# Reshaping a nanobody against a Roadblock/LAMTOR2 protein

The starting design is a nanobody that sits against helices and the N-terminal loop of its target, a Roadblock/LAMTOR2 domain-containing protein from unclassified Amoebophrya. All structures and binding effects here are computed, not measured.

Target: MTDIFTYMDKLVAETDGLRSIAVADRDGVAVLRAPQAANLQMSDLQSEQILTTIFSLTTDQTTKVKLLGNCRSICLMHDDATVLQGNFGPLVITLNAQRQCHIAELTEVLQDLKEVLSQAKEVIAREIDNW

Starting nanobody: QVQLQESGGGLVQAGGSLRLSCTASGRSISDYAMGWFRQAPGKDREFVAAISRSGGSTDNAGSVKGRFTISRDNAKNTVYLQMNSLKPEDTAVYYCAAVPRFGLSFASFYLYWGQGTQVTVSS

Computed backbone of the complex, before any changes:
């Protein structure tokens, strides 16, 4: 797989209710984003960073509950959005969707995206020093 | 994580038919879109046909339209390419490919690849 950007754009276009996907480091700096053509405002970028930070803090704390193992995903149910987040190695994947979007479908999208990203792992690792 | 193995290639006279099979192991192909590609000596890998996860939608390259039919049997974890009215220009190594959820007509979108099977069409 060599065109991850097109695959991600198609995920957003073909998944009803999915608004955006961001793949970021734990500091919230995006490595990949879909749609590629989106006109992002500063407030959009700040929101991505905040959501990534929340994921990092939440998973760090919940992992302290040793009998549960690692926290792999969190779902944020907002008035106007459903946000599903998961890790992918040192990266955080954030799916931002409309309120009515089904969590089950978002979970499947996340799984499929992780599978595709795993084949691009070496390319992504060159773009970040700590893959 | 998905291993693909093509079979059914061989030597055939022009105007003849072959059916290629692609059997998957490791995981069920029911979550994957599947495709067939081919590569003739000295040429780039070329799209032949693609099929959706359920089999409800197919796409064929113009050069094989009406002659080749892609199909799948998810219960057997197998994808087929029925090739009819074969021409010498169909001679190539044929590759099966898979990608989660949906595929396109470009090889770069496919994640898993088989080893290929040779098809030779003599005039």
């Amino acid at each position: 797989m060599t065109d991850i950007f097109t695959y991600m754009d198609k995920l957003v276009a073909e998944t009803d209710g999915l608004r955006s996907i961001a793949v970021a480091d734990r500091d919230g700096v995006a490595v990949l984003r879909a749609p590629q053509a989106a006109n992002l405002q500063m407030s959009d970028l700040q929101s991505e960073q905040i959501l990534t930070t929340i994921f990092s803090l939440t998973t760090d704390q919940t992992t302290k509950v040793k009998l549960l193992g690692n926290c792999r995903s969190i779902c944020l149910m907002h008035d106007d959005a459903t946000v599903l987040q998961g890790n992918f190695g040192p990266l955080v994947i954030t799916l931002n969707a409309q309120r009515q979007c089904h969590i089950a479908e978002l979970t499947e999208v996340l799984q499929d995206l992780k599978e595709v990203l795993s084949q691009a792992k070496e390319v992504i690792a060159r773009e970040i020093d700590n893959w | 994580q998905v291993q693909l193995q093509e079979s059914g290639g061989g030597l055939v006279q022009a105007g003849g038919s072959l059916r290629l099979s692609c059997t998957a192991s490791g995981r069920s192909i029911s979550d994957y879109a599947m495709g067939w590609f081919r590569q003739a000596p000295g040429k780039d890998r070329e799209f032949v046909a693609a099929i959706s996860r359920s089999g409800g939608s197919t796409d064929n390259a113009g050069s094989v339209k009406g002659r080749f039919t892609i199909s799948r049997d998810n219960a057997k974890n197998t994808v087929y390419l029925q090739m009819n009215s074969l021409k010498p220009e169909d001679t190539a190594v044929y590759y099966c490919a898979a990608v989660p959820r949906f595929g396109l007509s470009f090889a770069s979108f496919y994640l898993y690849w088989g080893q290929g099977t040779q098809v030779t069409v003599s005039s």

Numbering runs sequentially along each chain. The binder's CDR3 loop supplies most of the interface: Phe102, Phe109 and Leu111 lie against the target, while Arg101 pairs with acidic residues. Tyr112 and CDR1's Arg27 and Tyr32 converge on target Glu115. Each design alters the incumbent, the best binder so far.

## Leu111 to Arg, Tyr112 to Asn

Problem: Are these substitutions worth keeping?

Solution: No, predicted binding declines. Leu111 rests against target Glu115, Val116 and Gln119, and Tyr112 hydrogen-bonds to Glu115. The variant has no reliable placement, perhaps because both replacements offer poorer nonpolar packing.

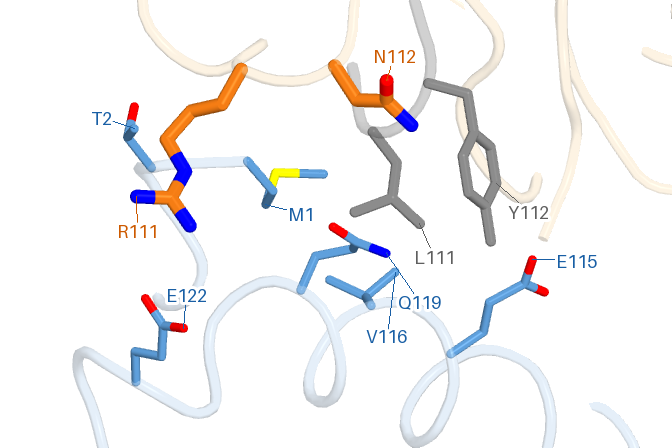
Leu111 to Arg and Tyr112 to Asn overlaid near target Glu115, Val116 and Gln119, with old side chains gray, new ones orange and target residues blue. Throughout, dashed lines are the polar contacts of just the one model drawn; some don't hold up in repeat predictions, and the text doesn't count them.

## Arg27 to Leu, Ser108 to Asn

Problem: How would this pair change engagement with the target?

Solution: Modelled engagement weakens. Leucine cannot reproduce Arg27's salt bridge to target Glu115, and asparagine adds bulk where CDR3's backbone hydrogen-bonds to target Thr2. The pose becomes uncertain, and either change could be responsible.

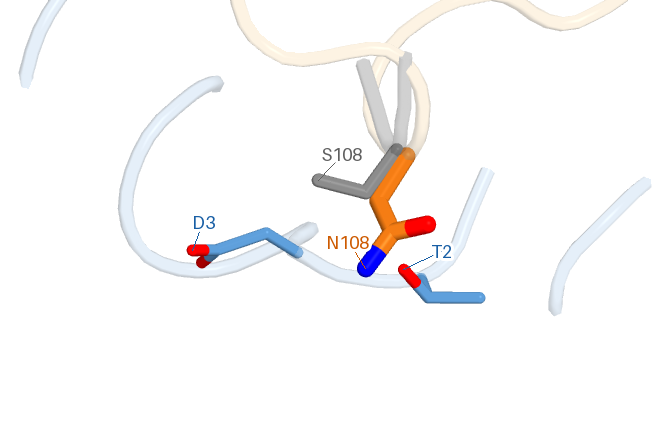
Ser108 to Asn overlaid near target Thr2 and Asp3.

## Ser108 to Val

Problem: Would one anticipate weaker binding than the incumbent's?

Solution: Yes, weaker binding is expected, with no dependable pose. Ser108 bonds to target Thr2 through its backbone, but the side chain still matters: branched valine may crowd that close approach.

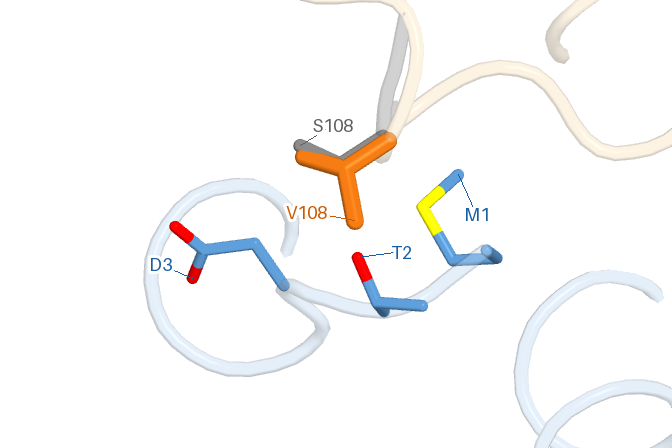
Ser108 to Val overlaid near target Met1, Thr2 and Asp3.

## Arg27 to Lys, Gly103 to Arg

Problem: Would these substitutions be worth adopting?

Solution: Yes, predicted binding improves, making this the incumbent. Position 27 loses its salt bridge to target Glu115, and CDR3's Arg103, like the glycine, makes no lasting contact. The contacts do not explain the gain.

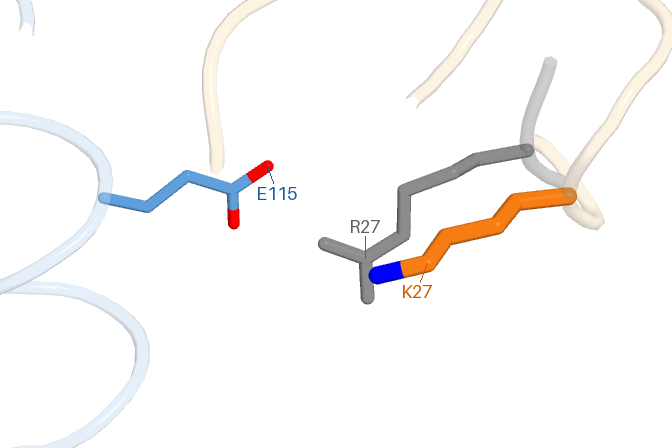
Arg27 to Lys beside target Glu115.

## Ser28 to Thr, Tyr110 to Phe

Problem: What would this pair do to engagement?

Solution: Computed engagement weakens sharply, and the pose is unreliable. CDR1's Ser28 has no stable target contact and CDR3's Tyr110 only grazes target Gln119, so the contacts offer little explanation.

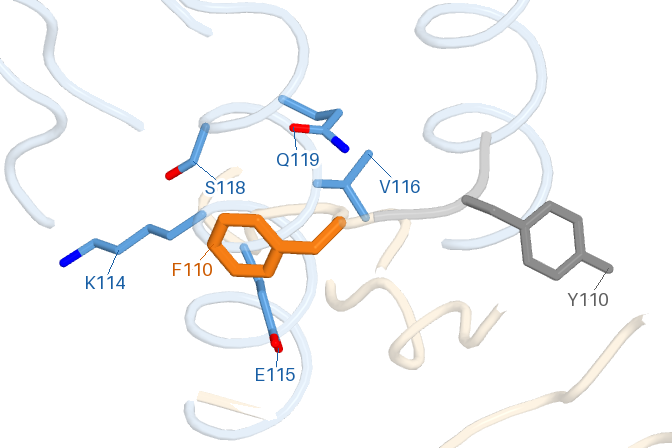
Tyr110 to Phe overlaid near target Glu115, Val116 and Gln119.

## Phe109 to Asn, Tyr112 to Arg

Problem: Should we expect this variant to bind less well?

Solution: Yes, much weaker binding is predicted. Phe109 lies against target Asp3, Thr6 and Tyr7, and Tyr112 against Glu115. Trading both rings for polar groups plausibly costs packing, and no convincing pose emerges.

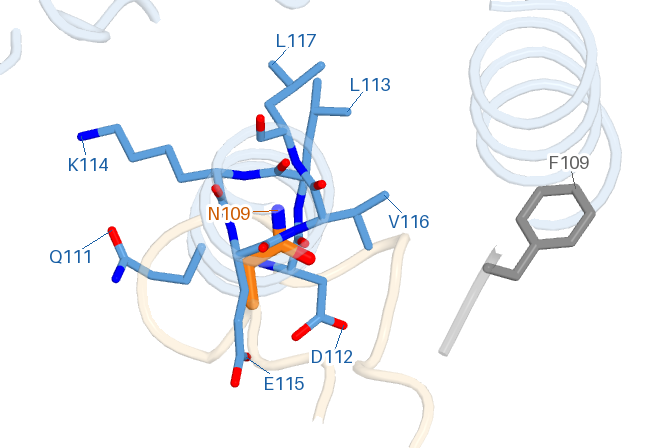
Phe109 to Asn overlaid, with target Gln111 through Leu117 drawn.

## Phe102 to Asn

Problem: Is this substitution worth keeping?

Solution: No, predicted binding falls steeply. Phe102 nestles among target Tyr7, Lys10, Leu11 and Glu14. Small, polar asparagine probably cannot cover their hydrocarbon surfaces, and the binder's placement becomes uncertain.

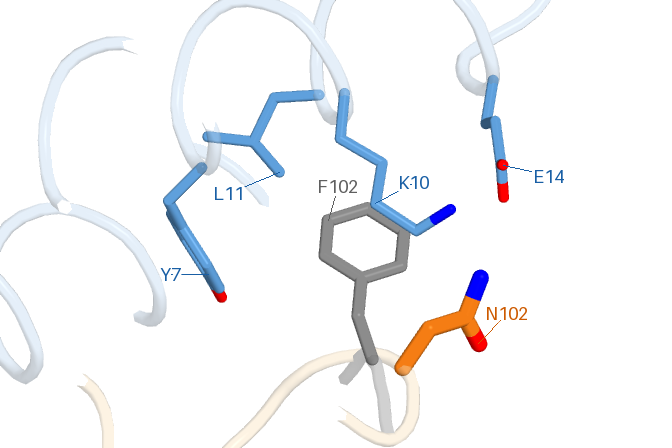
Phe102 to Asn overlaid near target Tyr7, Lys10, Leu11 and Glu14.

## Phe102 to Arg, Leu111 to Trp

Problem: How would these substitutions affect engagement?

Solution: Modelled engagement is far weaker, without a trustworthy pose. Arginine brings charge to the patch around target Leu11. Tryptophan may be too large where Leu111 meets target Val116 and bonds through its backbone to Gln119. Their effects cannot be separated.

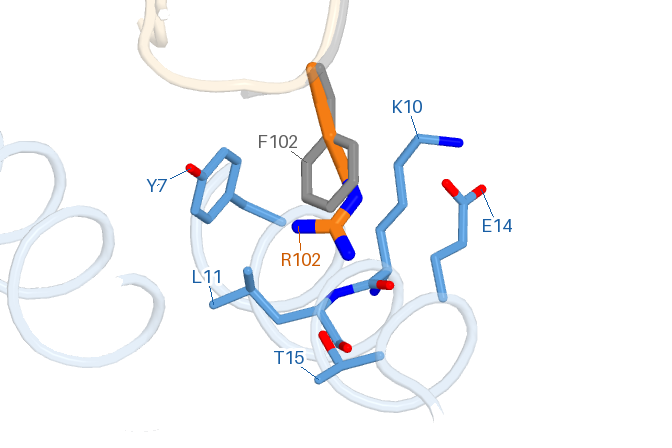
Phe102 to Arg overlaid near target Tyr7, Lys10, Leu11 and Glu14.

## Leu104 to Ser

Problem: Would one anticipate poorer binding here?

Solution: No, better binding is expected, and this becomes the incumbent. Leu104 only brushes target Tyr7, and serine makes no persistent contact. Elsewhere, Ser108 exchanges its hydrogen bond to target Asp3 for a backbone-to-backbone one, Leu111 gains target Thr2, and Phe109 leaves Asp3. The benefit may come from CDR3 settling differently.

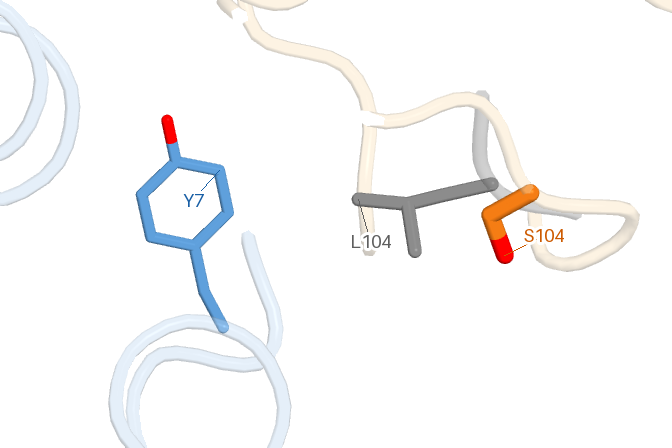
Leu104 to Ser beside target Tyr7.

## Phe102 to Tyr

Problem: Would this substitution be worth adopting?

Solution: No, computed binding drops heavily and the pose is in doubt. Tyrosine adds only a hydroxyl, suggesting that the site among target Tyr7, Lys10, Leu11 and Glu14 tolerates little extra length or polarity.

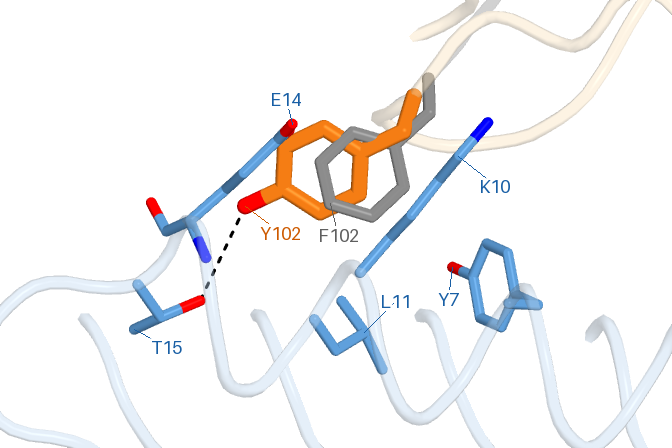
Phe102 to Tyr beside target Tyr7, Lys10, Leu11 and Glu14.

## Phe102 to Leu, Phe106 to Pro

Problem: How would this pair change engagement?

Solution: Predicted engagement strengthens, giving a new incumbent. Leu102 retains target Tyr7, Lys10, Leu11 and Glu14, so a ring appears unnecessary. Position 106 still has no steady contact, though proline may stiffen CDR3. Arg101 gains packing and a salt bridge with target Glu108, while the recent Ser108 backbone bond to Asp3 and Leu111 contact with Thr2 disappear. Neither substitution can take sole credit.

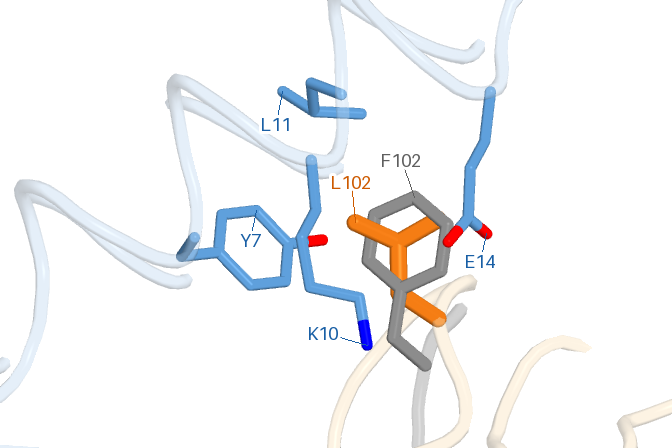
Phe102 to Leu beside target Tyr7, Lys10, Leu11 and Glu14.

## Arg101 to His, Phe109 to Gln

Problem: Should we expect weaker binding than the incumbent's?

Solution: Yes, far weaker binding is expected, with no secure placement. Shorter, mostly neutral histidine is unlikely to replace Arg101's salt bridges to target Glu108 and Asp112. Glutamine also removes the ring lying against target Thr6, Tyr7 and Lys10.

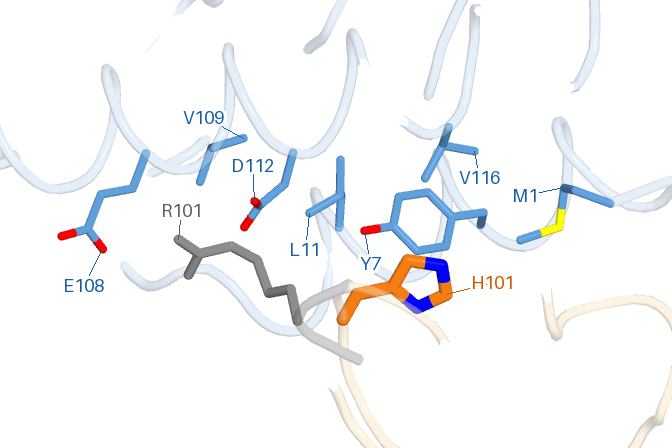
Arg101 to His overlaid near target Glu108, Val109 and Asp112.

## Tyr112 to Phe

Problem: Is this substitution worth keeping?

Solution: Not especially; predicted binding barely changes, so the incumbent stays. The ring still rests on target Glu115, but its hydrogen bond goes, as does Arg101's packing against target Glu108. The hydroxyl seems dispensable.

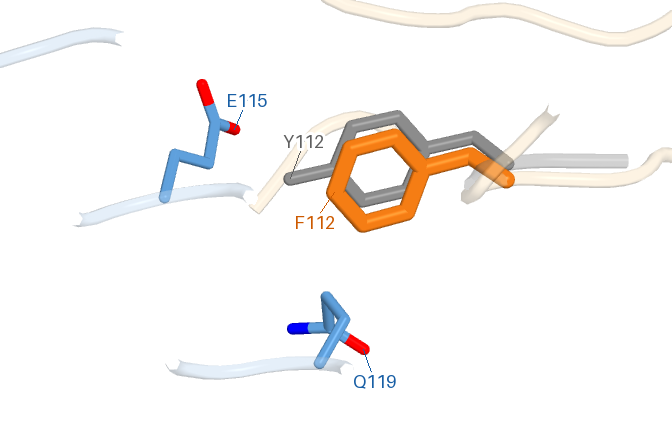
Tyr112 to Phe beside target Glu115 and Gln119.

## Asp31 to Arg

Problem: What would this substitution do to engagement?

Solution: Modelled engagement is about the same, and Asp31 stays. In CDR1 it sits near the like charge of target Asp112, where arginine forms a salt bridge. The cost of shedding water may offset that attraction.

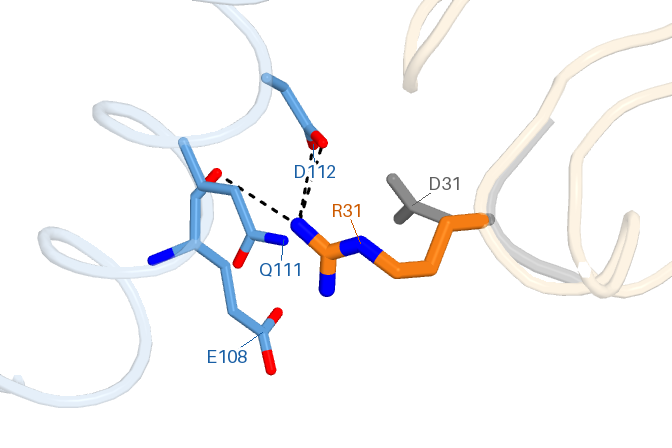
Asp31 to Arg beside target Glu108, Gln111 and Asp112.

## Asp31 to Ser, Leu111 to Tyr

Problem: Would one anticipate this variant binding less well?

Solution: Yes, predicted binding is much weaker. Ser31 removes the like-charge pairing without making a stable contact. Tyr111 keeps target Val116 and Gln119 but loses Met1 and Glu115. Phe109 gains target Asp3, while Arg101 loses packing on target Glu108. A poorly fitting ring at 111 is a plausible cause, though not isolated.

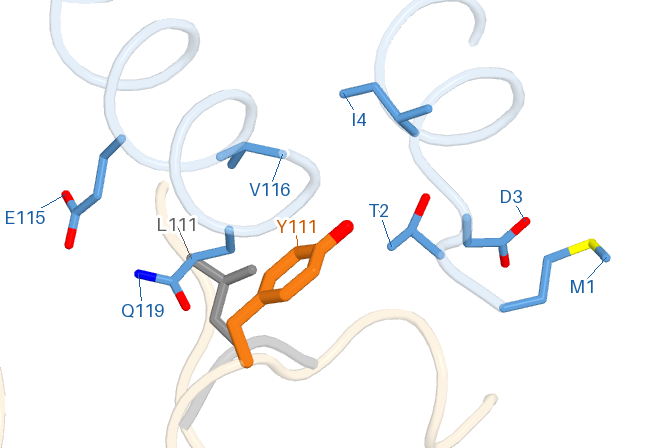
Leu111 to Tyr beside target Met1, Glu115, Val116 and Gln119.

## Ser108 to Ala, Phe109 to Gln

Problem: Would these substitutions be worth adopting?

Solution: No, computed binding declines. Ala108 keeps the backbone bond to target Thr2 and adds one to Asp3. Gln109 still touches target Thr6 and hydrogen-bonds to Lys10, but no longer packs against Tyr7 or Lys10. The new bonds apparently do not repay the lost packing.

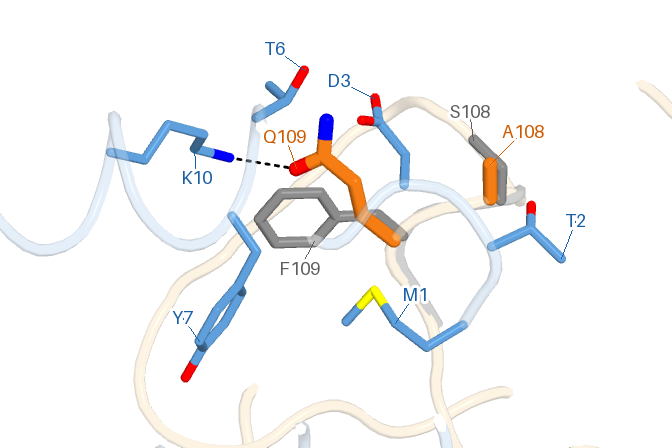
Ser108 to Ala and Phe109 to Gln beside target Thr2, Asp3, Thr6, Tyr7 and Lys10.

## Ser108 to Ile

Problem: How would this substitution change engagement?

Solution: Predicted engagement weakens greatly, leaving no reliable pose. Like valine, branched isoleucine may obstruct the backbone pairing with target Thr2.

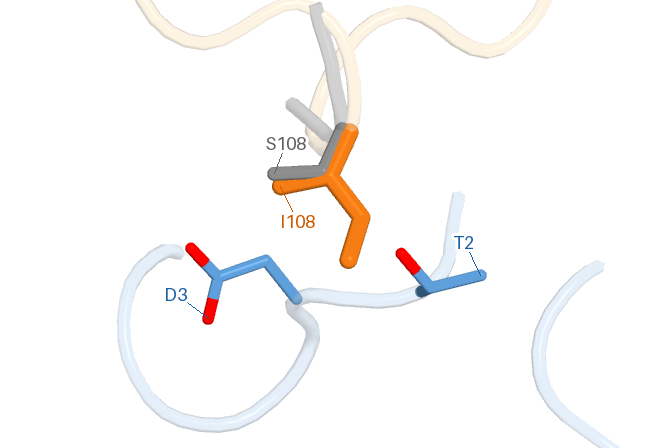
Ser108 to Ile overlaid near target Thr2 and Asp3.

## The resulting design

The best design carries Arg27 to Lys, Phe102 to Leu, Gly103 to Arg, Leu104 to Ser and Phe106 to Pro. It is predicted to bind far better than the start, with a confidently modelled interface in which Arg103's backbone now hydrogen-bonds to target Lys10.

Final nanobody: QVQLQESGGGLVQAGGSLRLSCTASGKSISDYAMGWFRQAPGKDREFVAAISRSGGSTDNAGSVKGRFTISRDNAKNTVYLQMNSLKPEDTAVYYCAAVPRLRSSPASFYLYWGQGTQVTVSS

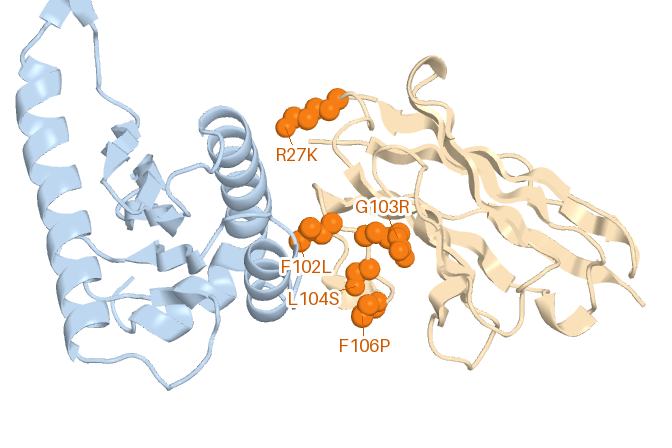
The final complex, with the target pale blue, the binder pale orange and side chains that differ from the start as orange spheres.

## What this target wants

The predictions favor a CDR3 that spreads nonpolar side chains across the target's helices. Binder position 102 suits leucine or phenylalanine against target Tyr7, Lys10, Leu11 and Glu14. They also favor keeping Phe109 against target Thr6 and Tyr7, Leu111 against Val116 and Gln119, and Arg101 paired with Glu108 and Asp112, although these three were only changed alongside other positions.

Position 112 accepts either tyrosine or phenylalanine on target Glu115, and a small residue seems to suit 108 beside target Thr2. Binder Tyr32 and Pro100 hold their contacts from start to finish but go untested.

The predictions discourage polar groups at 102, branching at 108, polar replacements at 109 and large side chains at 111. Extra salt bridges or hydrogen bonds are no guarantee of better predicted binding, while residues with little target contact, such as 104, can still matter.